# Nanobody substitutions at the surface of RutC

The target was the aminoacrylate peracid reductase RutC.

Target sequence: MPKEYINPAGVPRSPYFTRILSITKPSKLIYIAGQVPTDENSRPIHVGDIRAQFRAILDALTVQLKAVGASWDDVVFRRVYAIDVSAYVERCLRDETFPIPWSRDRPSPSTLIGVTALANPDFLIELEIAAVTAD

Starting nanobody (VHH), numbered sequentially along the chain: QLQLVETGGGLVKPGGSLRLSCVVSGFTIYFNGMAWVRQAPGKELEWVSSISELGRKIYYEDSVKGRFTISTDNAKNTLYLQMSSLKPEDTAVYYCARTKYTTKSSSFDHWGQGTQVTVSS

Backbone model:
Amino acid sequence: MPKEYINPAGVPRSPYFTRILSITKPSKLIYIAGQVPTDENSRPIHVGDIRAQFRAILDALTVQLKAVGASWDDVVFRRVYAIDVSAYVERCLRDETFPIPWSRDRPSPSTLIGVTALANPDFLIELEIAAVTAD
Amino acid sequence: QLQLVETGGGLVKPGGSLRLSCVVSGFTIYFNGMAWVRQAPGKELEWVSSISELGRKIYYEDSVKGRFTISTDNAKNTLYLQMSSLKPEDTAVYYCARTKYTTKSSSFDHWGQGTQVTVSS
Repeated sequence: MPKEYINPAGVPRSPYFTRILSITKPSKLIYIAGQVPTDENSRPIHVGDIRAQFRAILDALTVQLKAVGASWDDVVFRRVYAIDVSAYVERCLRDETFPIPWSRDRPSPSTLIGVTALANPDFLIELEIAAVTAD
Repeated sequence: QLQLVETGGGLVKPGGSLRLSCVVSGFTIYFNGMAWVRQAPGKELEWVSSISELGRKIYYEDSVKGRFTISTDNAKNTLYLQMSSLKPEDTAVYYCARTKYTTKSSSFDHWGQGTQVTVSS
């Protein structure tokens, strides 16, 4: 299952995502519902703290990836929905002390979208991912 | 790009202590299962201890329980094995490894080069 990370000439590059990820002969396509920062009873957690909310999202997605025999190495797309885009960028994306589970050398394609509301007013951020495996 | 580098091995008398370190680059250990595996001279690889992704579960092989402690420092992206009450049978090359899970099994997909531990009077 070849994966090609492509940043073509004539299109500006970014350190936070690759422009194109092309996958030949995928065996298993994995779509994971958008993750919000909740406890095991679906209650909001870390209210007002975007770093802690994003960490909780990443923890929950790690569990879900493992449940289907995948890892963060298999993630091929990330979509971030944030109430305050600048807070996400400054406190999570550009902060080198914030641990990310994906490669800084070959990050997947990604979309970052500012939104006026998420499903609960206490959610500052939501992350949707897709993965592909060869099994 | 992916590197696991073990240090801290050496020669120690029975009953002594050592702390092994594994400095990881290329991935974040917190989001991954990690393990220590050893190989004594002329013997097969033997699993020693594991820590799961998110640090949720820790496991030990029976012969090292109560003597060895696995831990991490996520800020330094480093895995540790604190070894105490060392015995001659603990003599081995110790490897740091990343766990790979499938829906039904686990294995190790990346390894360090190992560090020698010798327990001898």

All structures and outcomes here came from computational prediction, and none was measured.

## The binder's CDR loops and RutC's helical surface

Candidate 1 combined Thr28Asn in CDR1 with Arg98Ser, Tyr101Trp and Thr103Ile in CDR3, and its predicted affinity was far lower than that of its parent, the starting design. In the parent, Thr28 hydrogen-bonded to the backbone of target Ile100, Arg98 formed a salt bridge with target Asp73, and Tyr101 and Thr103 rested against target Lys66 and Val68, respectively. Serine could not supply the charge for that bridge, but the candidate had no reliable placement on RutC, so the cause remained open.

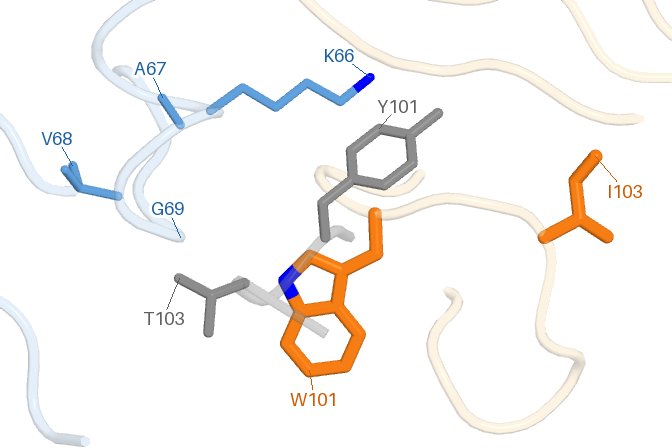
Tyr101Trp and Thr103Ile overlaid on the parent's pose near target Lys66 and Val68, with old side chains gray, new ones orange and target residues blue. Only one of the repeated predictions is pictured each time, with dashes for its possible hydrogen bonds; the text goes by what most predictions agree on, which may be fewer bonds.

Candidate 2 carried Arg98Asp, Tyr101His and Thr102Ser, all in CDR3, and was predicted to impair binding severely. The parent's Thr102 had only grazed target Gly69, and the new contacts could not be established. Replacing Arg98 with aspartate reversed the charge facing target Asp73, plausibly turning attraction into repulsion, though that substitution was not tested alone.

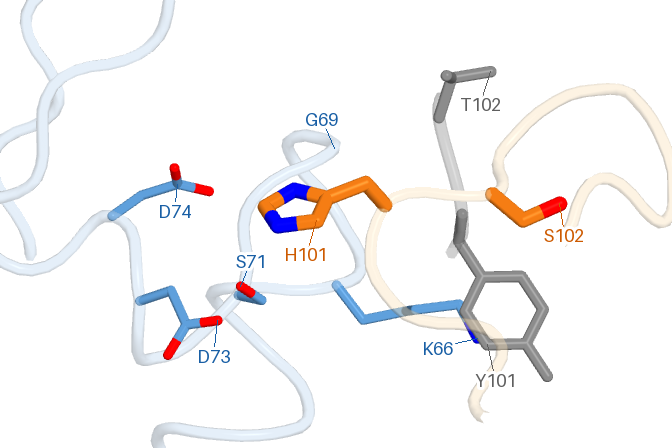
Tyr101His and Thr102Ser with target Lys66, Gly69 and Asp73.

In candidate 3, Tyr30Arg in CDR1 with Leu54Ile and Arg56Gly in CDR2 was expected to hurt greatly. The parent's Tyr30 had hydrogen-bonded to target Arg55 and Asp59, Leu54 had lain against target Asp59 and Thr62, and Arg56 had brushed target Val63. No dependable complex emerged. An arginine beside target Arg55 may have been repelled, or the differently branched isoleucine may have fitted the helix poorly.

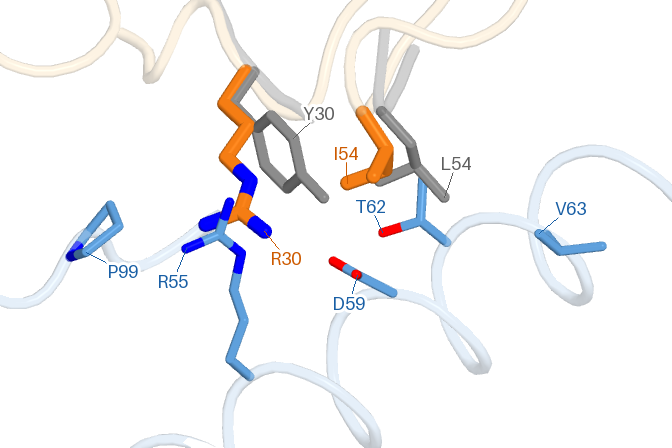
Leu54Ile and Tyr30Arg overlaid on the parent's pose near target Arg55, Asp59 and Thr62.

Predicted affinity was also far lower for candidate 4, with Glu53Arg and Leu54Tyr in CDR2 and Arg98Leu in CDR3. It gave up both of the parent's salt bridges, Glu53 to target Lys66 and Arg98 to target Asp73, and enlarged the side chain facing target Asp59 and Thr62. Lost charge complementarity was a reasonable explanation, although the binding geometry was too uncertain to check. The starting design remained the parent.

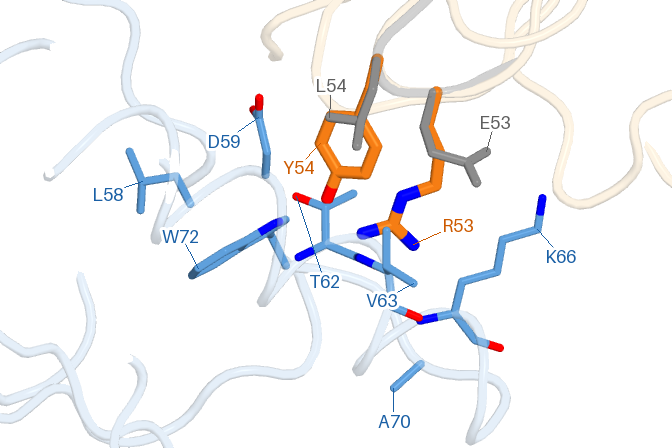
Leu54Tyr and Glu53Arg overlaid on the parent's pose near target Asp59, Thr62 and Lys66.

## CDR3 and CDR1 around binder position 31

Candidate 5 made the single CDR3 substitution Ser105Gly, was predicted to improve binding, and became the parent. Neither serine nor glycine held a lasting contact with RutC, so contacts did not explain the gain. Glycine permits backbone angles that other residues disfavor, which may have eased the loop's shape.

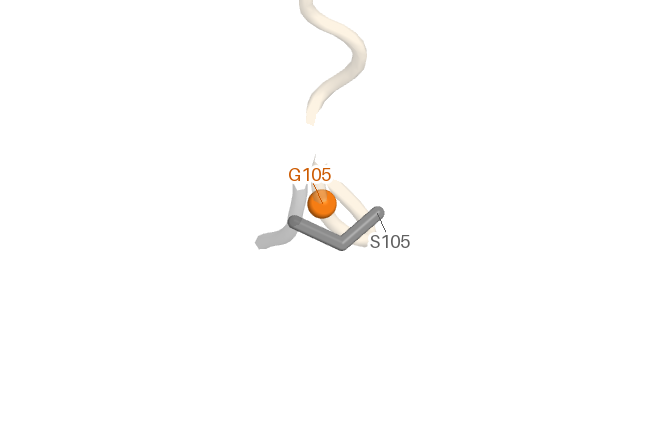
Ser105Gly, with no target residue near enough to be drawn.

Candidate 6 added Phe31Tyr and Asn32Phe in CDR1 and Thr103Leu in CDR3, and predicted affinity fell sharply. In the parent, Phe31 nestled among target Leu58, Pro99, Ile100 and Pro101, Asn32 had no stable partner, and Thr103 skimmed target Lys28, Val68 and Gly69. All three side chains grew, but without a credible bound structure none could be singled out.

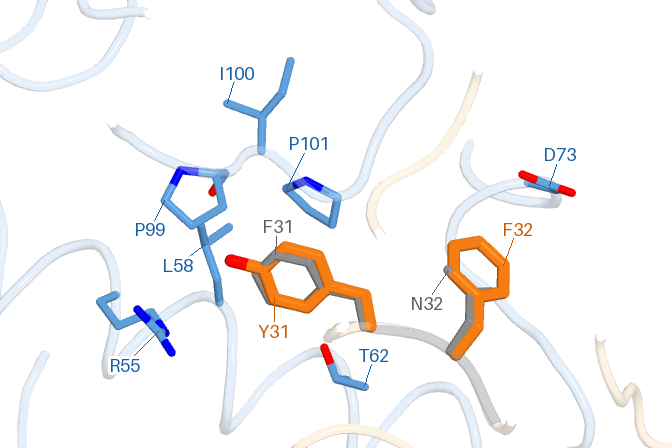
Phe31Tyr and Asn32Phe overlaid on the parent's pose near target Leu58, Asp73 and Pro99 to Pro101.

Thr28Met, Arg98Asn, Tyr101Trp and Thr103Asn made up candidate 7, which was expected to hurt binding badly. As in candidate 1, the substitutions removed the threonine that bonded to target Ile100 and the arginine paired with target Asp73, while altering the residues beside target Lys66 and Val68. The new arrangement was unresolved. Serine, aspartate, leucine and asparagine at binder position 98 had each accompanied a large loss, suggesting that the positive charge mattered.

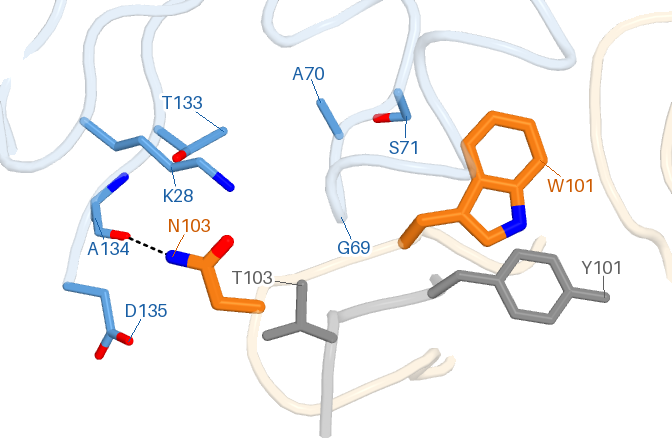
Tyr101Trp and Thr103Asn with target Lys28, Gly69, Ala70 and Ser71.

Candidate 8, with Phe31Tyr, Arg56Leu and Thr103Leu, left predicted affinity essentially unchanged and was not kept. Binder Tyr31 occupied the same nonpolar patch as phenylalanine, and Leu103 settled against target Val68 and Gly69. Binder Leu56 lost the arginine's faint contacts with target Asp59 and Val63. These effects may have been small or may have offset one another.

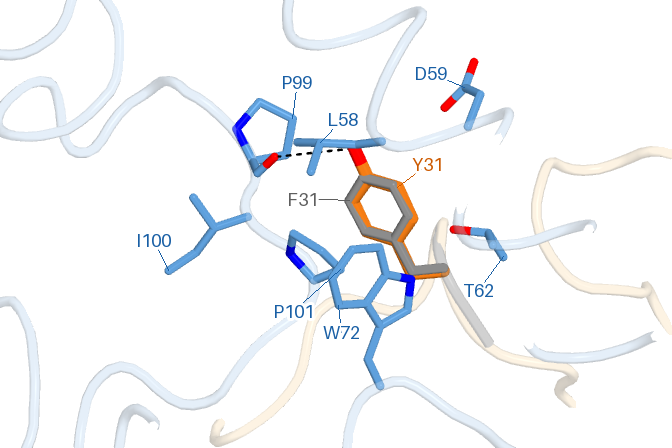
Phe31Tyr with target Leu58, Trp72 and Pro99 to Pro101.

Candidate 9 combined Phe31Tyr, Tyr101His and Thr103Leu, and its predicted affinity was higher. Binder Tyr31 retained the ring's packing and this time also hydrogen-bonded to the backbone of target Pro99, a bond that a phenylalanine side chain cannot make. Binder His101 stayed against target Lys66, while Leu103 again gave target Val68 and Gly69 more nonpolar surface than threonine had. The candidate differed from candidate 8 at both positions 56 and 101, so histidine alone could not be credited. All three substitutions passed into the new parent.

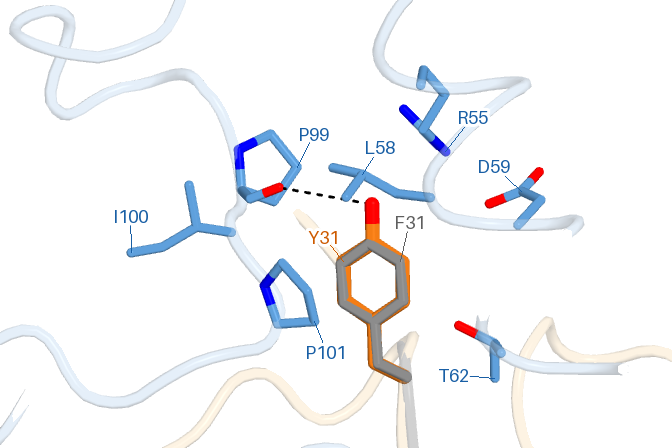
Phe31Tyr with target Arg55, Leu58 and Pro99 to Pro101.

## Binder positions 32 and 33 and the loop flanks

Candidate 10 introduced Asn32Phe in CDR1, Ile58Thr in CDR2 and Ser107Tyr in CDR3, and was predicted to impair binding heavily. None of the replaced residues had touched RutC consistently, and the candidate could not be positioned with confidence. Contacts offered no explanation.

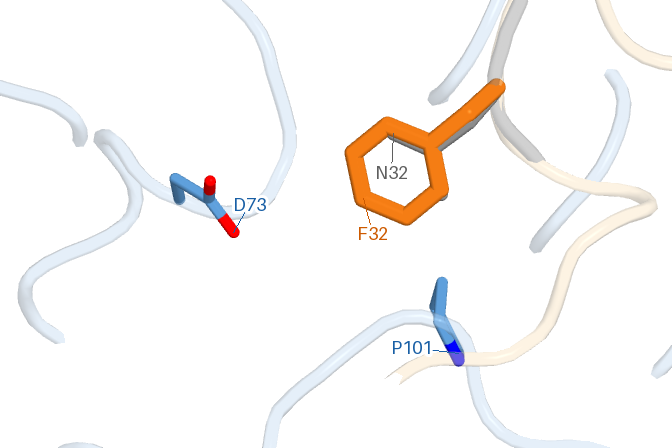
Asn32Phe overlaid on the parent's pose near target Asp73 and Pro101.

Pairing Gly33Ala in CDR1 with Ile58Thr and Ser107Tyr, in candidate 11, also gave much lower predicted affinity. Again the original residues lacked persistent target contacts, and no trustworthy complex was obtained. The two substitutions shared with candidate 10 were natural suspects, perhaps acting through loop shape, but neither was isolated. The parent stayed as it was.

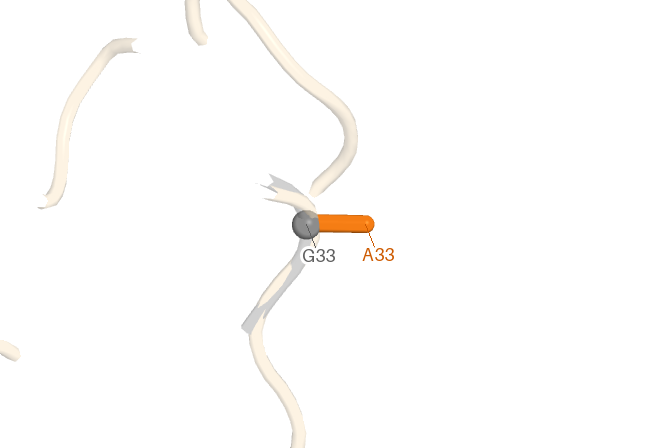
Gly33Ala overlaid on the parent's pose, with no target residue near enough to be drawn.

Candidate 12 carried Asn32Phe in CDR1, Lys57Asp in CDR2, and Thr99Ile and Phe108Tyr in CDR3. It was expected to help and became the parent. Where asparagine had made no regular contact, the larger Phe32 ring lay against target Ser71 and Asp73, and neighboring binder Tyr31 gained packing against target Trp72. The other three positions had no sustained contact before or after. The added packing may have contributed, but Asn32Phe had also appeared in candidates 6 and 10, so any benefit seemed to depend on the accompanying substitutions.

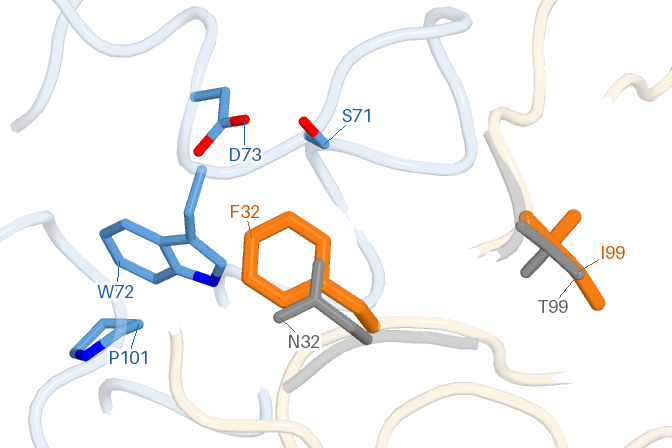
Asn32Phe and Thr99Ile with target Ser71, Trp72, Asp73 and Pro101.

## Side chains facing target Asp59 and Val68

Candidate 13 changed only CDR1, by Tyr30Phe, and had lower predicted affinity. The parent's Tyr30 both leaned on target Asp59 and hydrogen-bonded to it, whereas phenylalanine lay against target Arg55 instead. Because only a hydroxyl had been removed, its bond to the carboxylate probably helped hold this part of the interface. Tyrosine was retained.

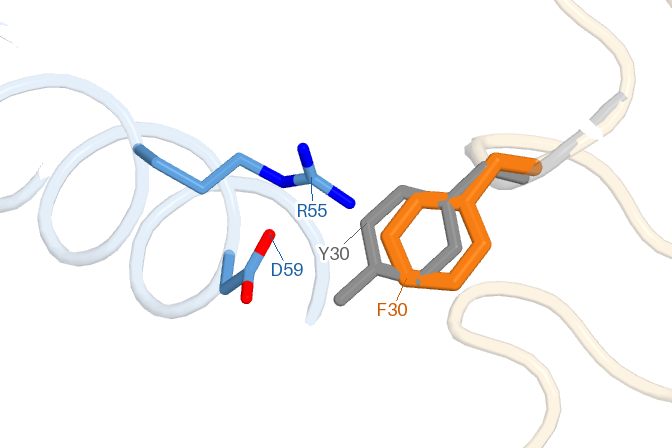
Tyr30Phe with target Arg55 and Asp59.

A steep drop in predicted affinity followed Phe32Trp, Leu54Tyr and Leu103Phe, one in each CDR, in candidate 14. The parent's Phe32 had fitted against target Ser71 and Asp73, Leu54 against target Asp59 and Thr62, and Leu103 against target Val68 and Gly69. Bulkier aromatic side chains may have crowded one or more of these sites, but the modelled placement was too doubtful to say which.

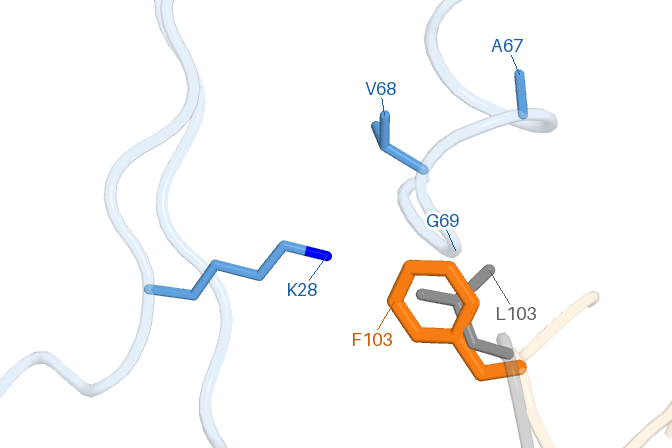
Leu103Phe with target Lys28, Ala67, Val68 and Gly69.

Candidate 15, Tyr30Asn on the same parent, was predicted to impair binding. Asparagine only just reached target Asp59 and did not reproduce tyrosine's hydrogen bond. Next door, binder Tyr31 gained contact with target Thr62 but lost both its packing and its hydrogen bond to target Pro99. Together with candidate 13, this suggested that position 30 needed length as well as a hydrogen-bond donor.

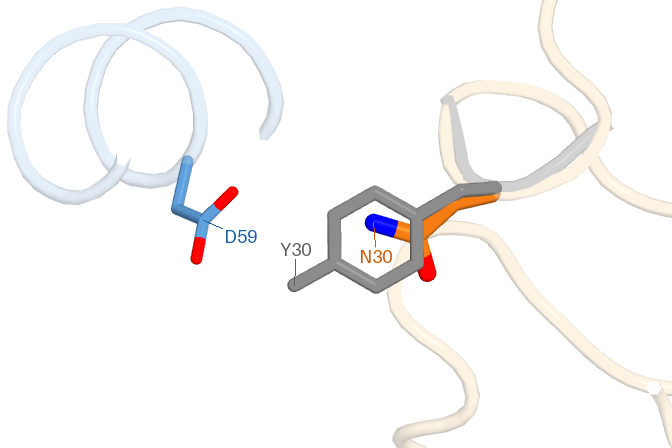
Tyr30Asn with target Asp59.

## The whole interface

Candidate 12 was the best design overall, with a confidently modelled interface and far higher predicted affinity than the start. It carried Phe31Tyr, Asn32Phe, Lys57Asp, Thr99Ile, Tyr101His, Thr103Leu, Ser105Gly and Phe108Tyr.

Final sequence: QLQLVETGGGLVKPGGSLRLSCVVSGFTIYYFGMAWVRQAPGKELEWVSSISELGRDIYYEDSVKGRFTISTDNAKNTLYLQMSSLKPEDTAVYYCARIKHTLKGSSYDHWGQGTQVTVSS

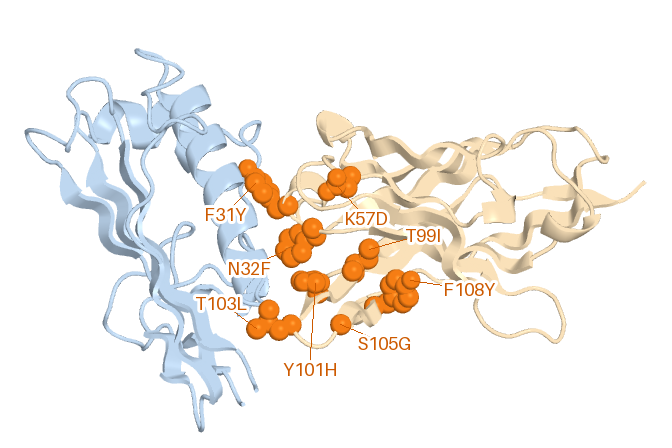
The final complex, with RutC pale blue, the binder pale orange and side chains that differ from the start as orange spheres.

In CDR1, the predictions favored a run of aromatic residues: Tyr30 reaching target Asp59 with its hydroxyl, Tyr31 filling the patch formed by target Leu58, Trp72 and Pro99 to Pro101, and, in a suitable background, Phe32 against target Ser71 and Asp73. Nearby, binder Thr28 bonded to the backbone of target Ile100. Of these, Tyr30 had the most direct support, from single substitutions.

Elsewhere, the favored designs kept opposite charges paired, binder Glu53 with target Lys66 and binder Arg98 with target Asp73. They placed leucines at binder positions 54 and 103, against target Thr62 and Val68 respectively, a histidine ring at 101 against target Lys66, and a flexible glycine at 105. Binder Asp109 remained close to the like-charged target Asp73, a possible weakness that went untested.

The predictions argued against shortening Tyr30 or removing its hydroxyl. With less certainty, since these substitutions came in groups, they also disfavored breaking the salt bridges, combining Ile58Thr with Ser107Tyr, and enlarging binder positions 32, 54 and 103 together beyond phenylalanine and the two leucines.